# Editing a nanobody against a stage 0 sporulation protein A homolog

The target, a stage 0 sporulation protein A homolog from Eubacteriales: MKKRDILIIDDDVDLASITKELLEDYKYFVEWASSAEKAYDMMLDTNYKLIVLDINLPGDSGFDFCRELRKTCTVPIIFVSSRTSETDRITGLDLGADDYLPKPYSLQELLSRIKANLRRAYGFLEGQSNYIFKDLMVDVASRRVTLKELEIPLALREFDLLKYMIEHKDTALSKEKILSEVWGSYSQVEPSTVAVHIRWLREKLEENPSKPERLKTVWGVGYIFDSK

The starting nanobody (VHH): QVQLQESGGGLVQPGGSLRLSCAASGTDEPIEAMGWYRQAPGKERELVASIRKNGKARYAESVEGRFTISRDNVKNTLYLQMNSLKPEDTAMYYCRDYFTNSWGQGTQVTVSS

Here is the predicted structure of the unmutated complex.
Amino acid sequence: MKKRDILIIDDDVDLASITKELLEDYKYFVEWASSAEKAYDMMLDTNYKLIVLDINLPGDSGFDFCRELRKTCTVPIIFVSSRTSETDRITGLDLGADDYLPKPYSLQELLSRIKANLRRAYGFLEGQSNYIFKDLMVDVASRRVTLKELEIPLALREFDLLKYMIEHKDTALSKEKILSEVWGSYSQVEPSTVAVHIRWLREKLEENPSKPERLKTVWGVGYIFDSK
Amino acid sequence: QVQLQESGGGLVQPGGSLRLSCAASGTDEPIEAMGWYRQAPGKERELVASIRKNGKARYAESVEGRFTISRDNVKNTLYLQMNSLKPEDTAMYYCRDYFTNSWGQGTQVTVSS
């Protein structure tokens, strides 16, 4: 398997080509694909650490690509789009993207988001903590989760959410508190994003996601990780 | 917000030369990457040439060797020197700032025999 840092997926081939060159000045190994289909082909033989993904693609949309990729892959995804509506931002994050960058943007803004997402996904956290709750194990240092000894792949924000709730186990946490602590103070991220990620965690970690035993709703307050 | 204004178009005979300019306003920083596009009647807009802040340039095959893109980072102005003009170079020429996706209004170049 080849190893690269960044895959750019954008049908604006001129912009994609120039963006690749500019990111290479910062010592990233960058490739680009003009369609979702091309991107899938490239990913068959290449591991990428981060994807910069245009929502508006010919054929499969960026939303469709993200949805399909998230079935099997947890690589950080930054959506980039001129679609700036609140609905479009919510949809992108609800589908499992780690970040959303509206056009127009600066190279420095793109670099800042790339660096932040790479650090979160692959940075070594200071101090090691392992959490064990019956058959659930969470290794903070390696960012690995196992359930019944099977590894469960989590996306960047899914792991961060789980970690935060485990650190505050058995304490009800409001959507607003979770949003500010896990996503930070971003004006473009709504509290509904928390609910979507809780649903995704339930689907991965709960035996019955509709009757959760670990990640429970506290009506009128928010969510709780039940450690018992 | 970046605003772009092209100038320098006109009517010229085959084999002639023109120099296009694109003045950028709305920013004090040199623009990271800019390009010239053209659109002939009934055709899709196509890339002619692009240039990065550091001066690295790219050209469409149809104009390579005849056109030279350049820029002045102090003035934030983009230039296209067009030599050995052909009737097929007749088009509306547009300036683009890639990262803001800003476009100028265009300047007409007409090459007539």
């Amino acid at each position: 398997m080849k190893k690269r840092d960044i895959l750019i997926i954008d049908d604006d081939v001129d912009l994609a080509s120039i963006t690749k060159e500019l990111l290479e000045d910062y010592k990233y190994f960058v490739e680009w694909a003009s369609s979702a289909e091309k991107a899938y082909d490239m990913m068959l033989d290449t591991n990428y650490k981060l994807i910069v993904l245009d929502i508006n693609l010919p054929g499969d949309s960026g939303f469709d690509f993200c949805r399909e990729l998230r079935k099997t892959c947890t690589v950080p995804i930054i959506f980039v789009s001129s679609r700036t509506s609140e609905t479009d931002r919510i949809t992108g994050l609800d589908l499992g993207a780690d970040d959303y960058l509206p056009k127009p943007y600066s190279l420095q803004e793109l670099l800042s988001r790339i660096k932040a997402n790479l650090r979160r996904a692959y940075g070594f956290l200071e101090g090691q903590s392992n959490y064990i709750f019956k058959d659930l194990m969470v290794d903070v240092a390696s960012r690995r989760v196992t359930l019944k000894e099977l590894e469960i792949p989590l996306a960047l924000r899914e792991f961060d959410l789980l970690k935060y709730m485990i650190e505050h186990k058995d304490t009800a946490l409001s959507k607003e508190k979770i949003l500010s602590e896990v996503w930070g103070s971003y004006s473009q991220v709504e509290p509904s994003t928390v609910a979507v990620h809780i649903r995704w965690l339930r689907e991965k970690l709960e035996e019955n996601p509709s009757k959760p035993e670990r990640l429970k709703t506290v009506w009128g307050v928010g969510y709780i990780f039940d450690s018992k | 917000q970046v605003q772009l204004q092209e100038s320098g178009g006109g009517l010229v005979q085959p084999g002639g030369s023109l120099r296009l300019s694109c003045a950028a306003s709305g920013t004090d920083e040199p623009i990271e990457a800019m390009g010239w596009y053209r659109q002939a009647p009934g055709k899709e807009r196509e890339l002619v040439a692009s240039i990065r802040k550091n001066g690295k340039a790219r050209y469409a095959e149809s104009v390579e060797g005849r056109f030279t893109i350049s820029r002045d980072n102090v003035k934030n102005t983009l230039y296209l020197q067009m030599n050995s003009l052909k009737p097929e170079d007749t088009a509306m020429y547009y300036c683009r700032d890639y990262f803001t996706n800003s476009w100028g209004q265009g300047t007409q170049v007409t090459v007539s025999s």

The target site combined helical residues Asp14, Leu15, Ile18, Thr19, Glu21, Leu22, Asp25 and Leu107 with loop residues Asp12, Pro104, Tyr105 and Ser106, a surface of largely nonpolar and acidic side chains. The nanobody met it with its three binding loops, CDR1 to CDR3, and with framework residues Tyr37 and Leu47. Numbering runs sequentially along each chain and follows no antibody scheme.

Each mutant was made from, and compared with, the best design so far, called the reference. All structures and binding effects were computed rather than measured, and may be mistaken.

1. The first mutant had methionine in place of Phe99, a CDR3 residue that lay against target Leu15, Thr19, Leu22 and Tyr105. The predicted effect was negative. Methionine kept Tyr105 and reached Leu107 but lost the others, suggesting that a flexible chain covered this patch less well than a broad ring.

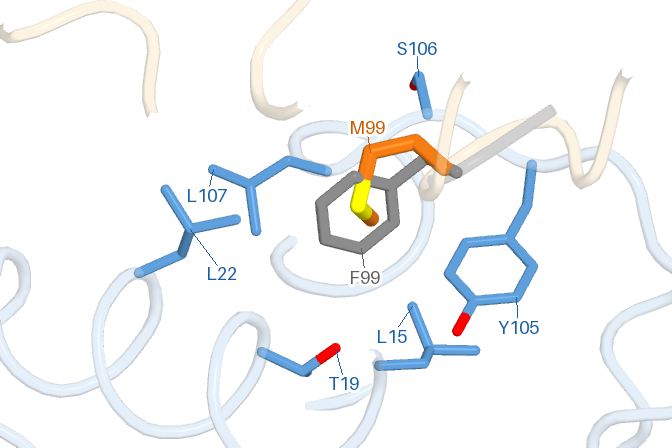
Methionine (orange) in place of Phe99 (gray), with target residues in blue, including Leu15, Thr19, Leu22, Tyr105 and Leu107. These views use one predicted model apiece and draw its polar contacts as dashes; the text goes by what most predictions agree on, which may be fewer bonds.

2. Isoleucine was put in place of Tyr98, which rested on target Asp14, Leu15 and Ile18 from CDR3. This mutant ranked lower. Isoleucine touched only Leu15, and binder Ala33 lost contact with Ile18. The shorter, branched chain probably could not fill the ring's space.

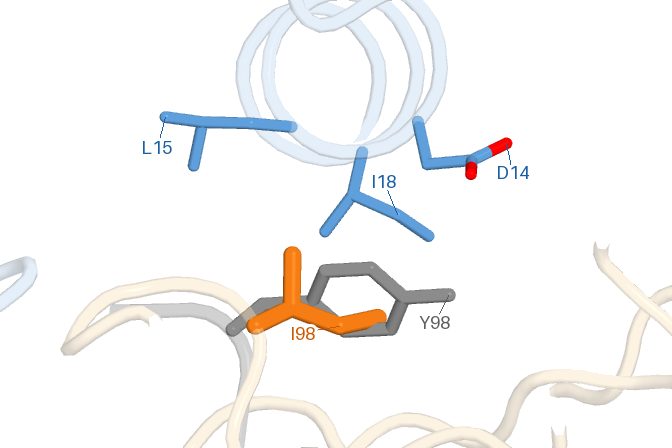
Isoleucine in place of Tyr98, with target Asp14, Leu15 and Ile18.

3. Alanine in place of Tyr98 was combined with asparagine in place of Arg58, a CDR2 residue that hydrogen-bonded to target Ser17 and formed a salt bridge with Glu21. The mutant was predicted to bind far worse. No reliable pose emerged, so contacts could not be assigned, nor could this mutant alone show which edit was responsible.

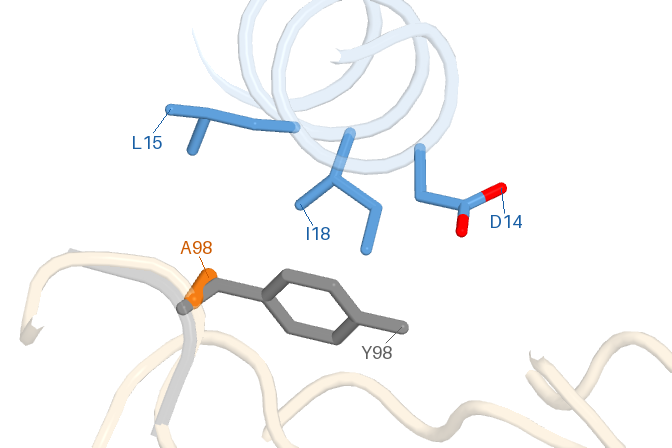
Alanine in place of Tyr98, overlaid on the reference pose, with target Asp14, Leu15 and Ile18.

4. Threonine in place of Arg58 changed only that partner of target Ser17 and Glu21. The edit was predicted to be neutral and was not kept. Threonine made no persistent target contact, so the arginine's interactions seemed dispensable here. By inference, the previous mutant had suffered mainly from losing Tyr98.

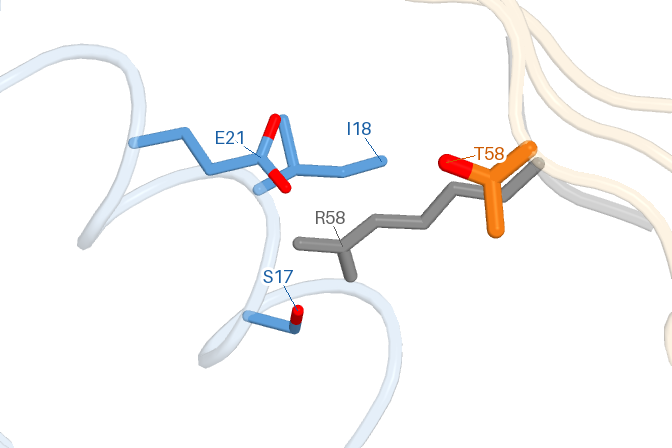
Threonine in place of Arg58, with target Ser17, Ile18 and Glu21.

5. Asparagine was tried in place of Tyr98, the ring against target Asp14, Leu15 and Ile18. The predicted effect was strongly negative, and the nanobody could not be placed with confidence. A small polar amide was probably a poor cover for nonpolar leucine and isoleucine.

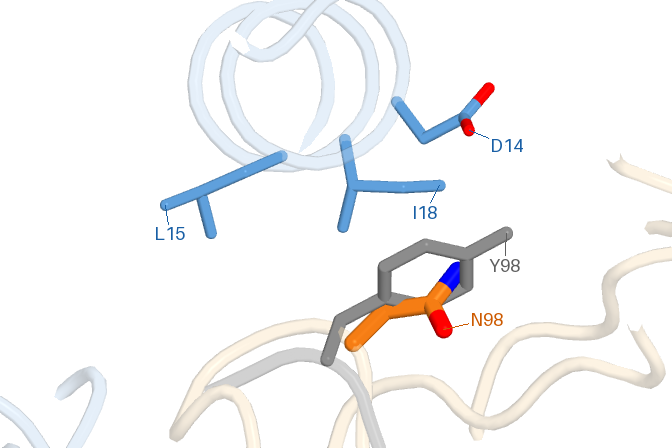
Asparagine in place of Tyr98, with target Asp14, Leu15 and Ile18.

6. This mutant carried phenylalanine in place of Ser50, a CDR2 residue that only grazed target Ile18. It ranked lower. The ring did settle on Ile18, but binder Ala33 lost that residue and binder Tyr98 lost target Asp14. The added bulk may have crowded its neighbors.

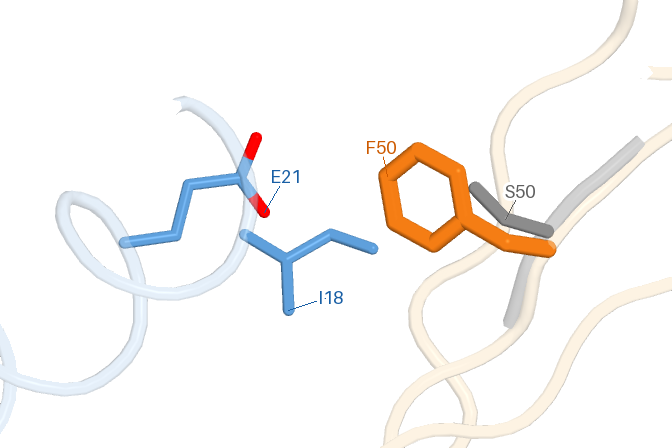
Phenylalanine in place of Ser50, with target Ile18 and Glu21.

7. Isoleucine went in place of Arg52 in CDR2, which formed salt bridges with target Glu21 and Asp25 and leaned on Leu22. Predicted binding was essentially unchanged, and the reference stood. Isoleucine contacted target Ile18 and Leu22, so nonpolar packing apparently offset the lost charge pairs.

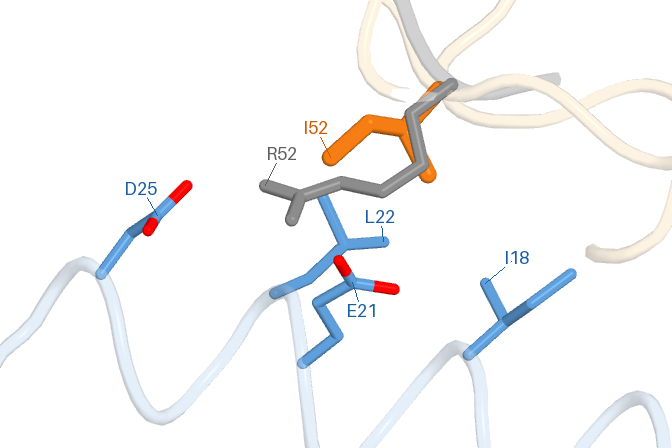
Isoleucine in place of Arg52, with target Ile18, Glu21, Leu22 and Asp25.

8. Glutamate was put in place of Tyr98, beside target Asp14, Leu15 and Ile18. The edit was predicted to be highly deleterious and left no dependable pose. Burying a carboxylate against nonpolar side chains is costly, and Asp14 may also have repelled it.

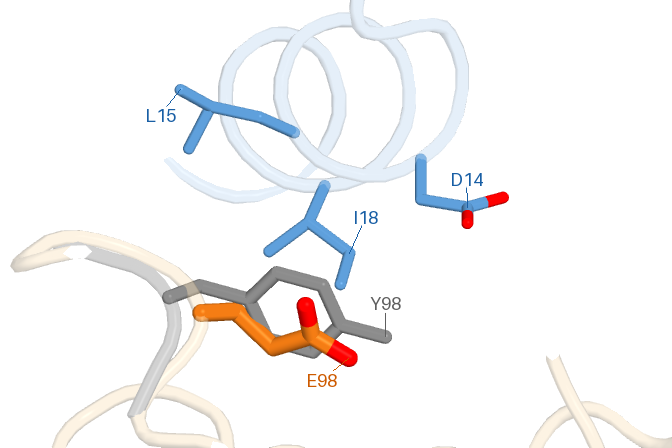
Glutamate in place of Tyr98, overlaid on the reference pose, with target Asp14, Leu15 and Ile18.

9. The next edit was methionine in place of Thr100, a CDR3 residue touching target Pro104. The predicted effect was positive, and this mutant became the reference. Methionine had the same partner, so the contacts alone did not explain the gain. Its longer, nonpolar chain may have fitted the proline ring more closely.

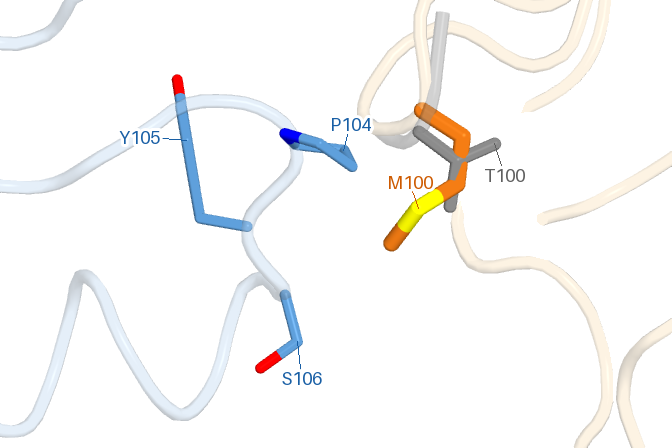
Methionine in place of Thr100, with target Pro104, Tyr105 and Ser106.

10. Aspartate in place of Glu32 came with tyrosine in place of Met100. Glu32, in CDR1, had touched target Leu22 and Leu107, and Met100 had touched Pro104. The mutant was predicted to bind worse. Asp32 traded packing for a hydrogen bond to the Leu107 backbone, Tyr100 stayed on Pro104, and binder Phe99 lost target Thr19. Reduced packing was a plausible cause, but either edit could have been responsible.

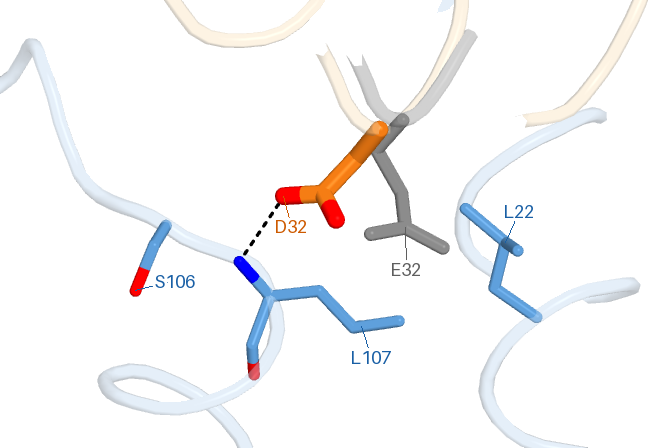
Aspartate in place of Glu32, with target Leu22, Ser106 and Leu107.

11. Glycine in place of Glu32 was paired with lysine in place of Tyr98. The glutamate had met target Leu22 and Leu107, and the tyrosine Asp14, Leu15 and Ile18. This mutant ranked far lower, with no trustworthy pose. The result fitted earlier losses of the ring at position 98, although glycine might also have loosened CDR1.

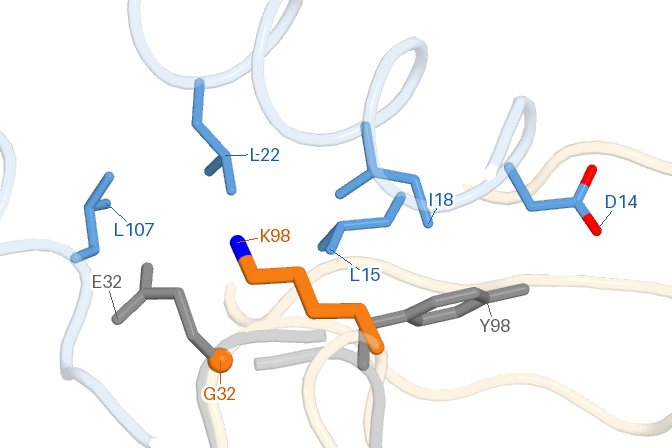
Lysine in place of Tyr98 and glycine in place of Glu32, overlaid on the reference pose, with target Asp14, Leu15, Ile18, Leu22 and Leu107.

12. Phenylalanine in place of Tyr98 removed the hydroxyl from the side chain contacting target Asp14, Leu15 and Ile18. The edit was predicted to be beneficial and joined Met100 in the reference. Phe98 retained only Ile18, while binder Ala33 lost Ile18 and binder Arg58 lost its hydrogen bond to target Ser17. These losses did not explain the gain. Possibly the ring supplied the useful shape, while the hydroxyl had been costly to bury.

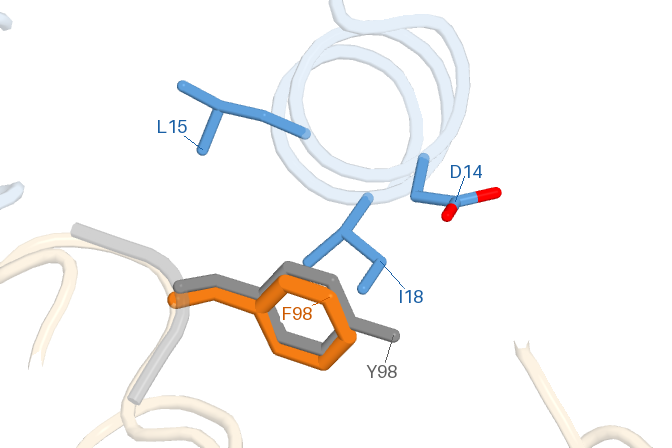
Phenylalanine in place of Tyr98, with target Asp14, Leu15 and Ile18.

13. CDR2 received valine in place of Arg52 and arginine in place of Lys56. In the current reference, Arg52 touched target Leu22 and paired with Asp25, while Lys56 only brushed Glu21. The mutant ranked higher, and both edits were carried forward. Val52 kept the Leu22 contact, and Arg56 lay along Glu21, forming salt bridges with it and Asp25. Dividing packing and charge pairing between two residues may have helped, though neither edit was tested alone.

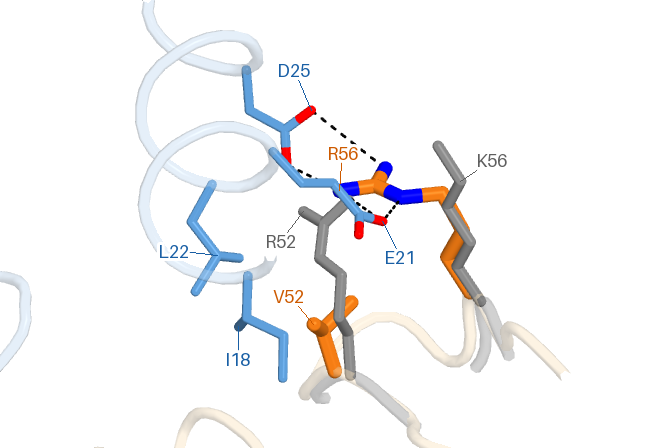
Valine in place of Arg52 and arginine in place of Lys56, with target Ile18, Glu21, Leu22 and Asp25.

14. Isoleucine in place of Arg56 accompanied tyrosine in place of Phe99. The arginine had bridged target Glu21 and Asp25, and the phenylalanine had contacted Leu15, Thr19, Leu22, Tyr105 and Leu107. The predicted effect was strongly negative. Ile56 found no lasting partner, whereas Tyr99 kept most of the packing and hydrogen-bonded to Thr19. The lost salt bridges were a likely cost, but burying the new hydroxyl could also have contributed.

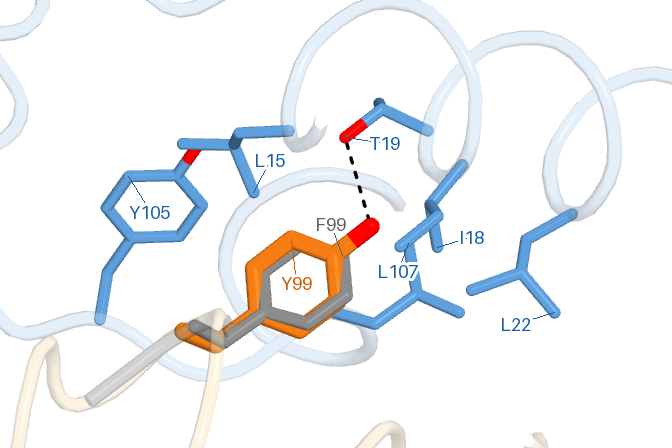
Tyrosine in place of Phe99, with target residues including Leu15, Thr19, Leu22, Tyr105 and Leu107.

15. Lysine was put in place of Arg96, the CDR3 residue in a salt bridge with target Asp12. This mutant was predicted to bind worse. The bridge survived and binder Arg58 regained its hydrogen bond to target Ser17, so the contacts offered no explanation. Arginine's broad guanidinium group may have engaged the carboxylate better than lysine's amine.

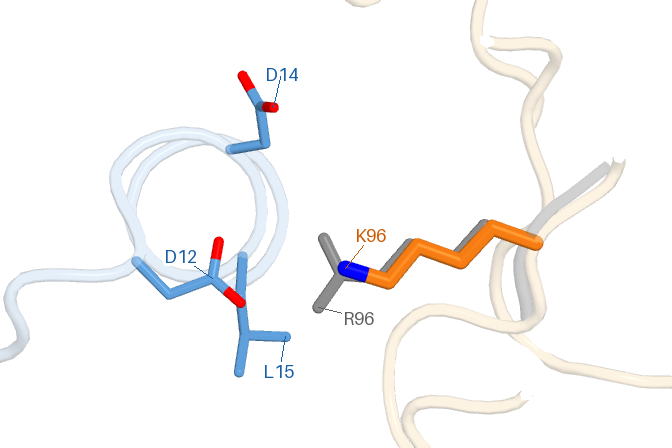
Lysine in place of Arg96, with target Asp12, Asp14 and Leu15.

16. Methionine in place of Ala33 was combined with asparagine in place of Arg56. The CDR1 alanine had skimmed target Ile18 and Leu22, and the arginine had paired with Glu21 and Asp25. Together the edits were predicted to be highly deleterious. Met33 pressed on target Leu15 and Ile18, Asn56 scarcely reached Leu22, and the pose shifted. Binder Glu32 moved from target Leu107 to Tyr105 and Ser106, while binder Phe99 left target Leu22 and Leu107 and gained Lys103. Added bulk, lost salt bridges or both may have displaced the nanobody.

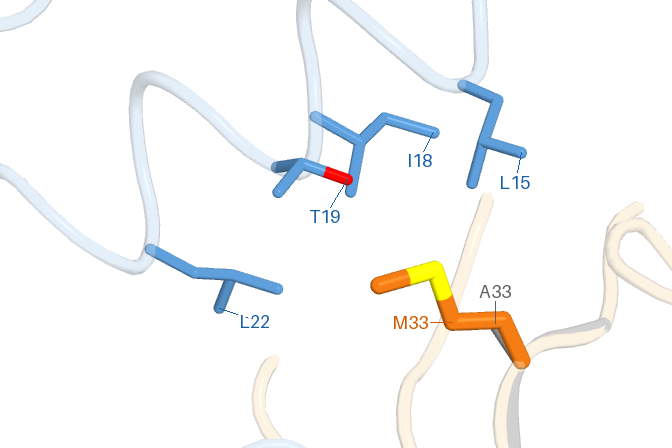
Methionine in place of Ala33, with the reference binder overlaid on the new pose beside target Leu15, Ile18, Thr19 and Leu22.

The best design overall was mutant 13, which carried Val52, Arg56, Phe98 and Met100. It ranked far higher than the starting nanobody, and its interface was predicted with confidence.

Its sequence: QVQLQESGGGLVQPGGSLRLSCAASGTDEPIEAMGWYRQAPGKERELVASIVKNGRARYAESVEGRFTISRDNVKNTLYLQMNSLKPEDTAMYYCRDFFMNSWGQGTQVTVSS

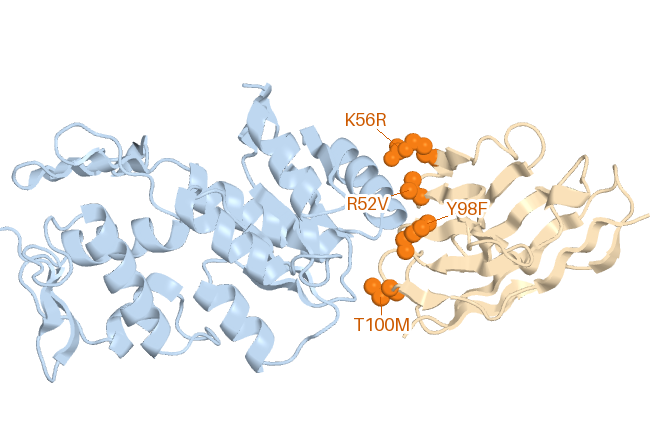
The final complex, with the target pale blue, the binder pale orange and the side chains that differ from the start as orange spheres.

Against this target, the predictions favored a nonpolar CDR3 segment: Phe98 on target Ile18, Phe99 among Leu15, Thr19, Leu22, Tyr105 and Leu107, and Met100 on Pro104 and Tyr105. Around it they favored arginines facing the target's acids, with Arg96 at Asp12 and Arg56 at Glu21 and Asp25, the latter in combination with Val52 on target Leu22. Binder Glu32 rested on target Leu107, and the unedited framework residues Tyr37 and Leu47 held target Asp14. Binder Arg58 also paired with Glu21, though it had appeared replaceable in the starting design.

The predictions argued most consistently against nonaromatic residues at binder position 98, especially polar or charged ones. They also disfavored methionine at 99, lysine at 96 and a bulky ring at 50. Both mutants that gave up Arg56 ranked far lower, so keeping it was the safer choice, although each carried a second edit.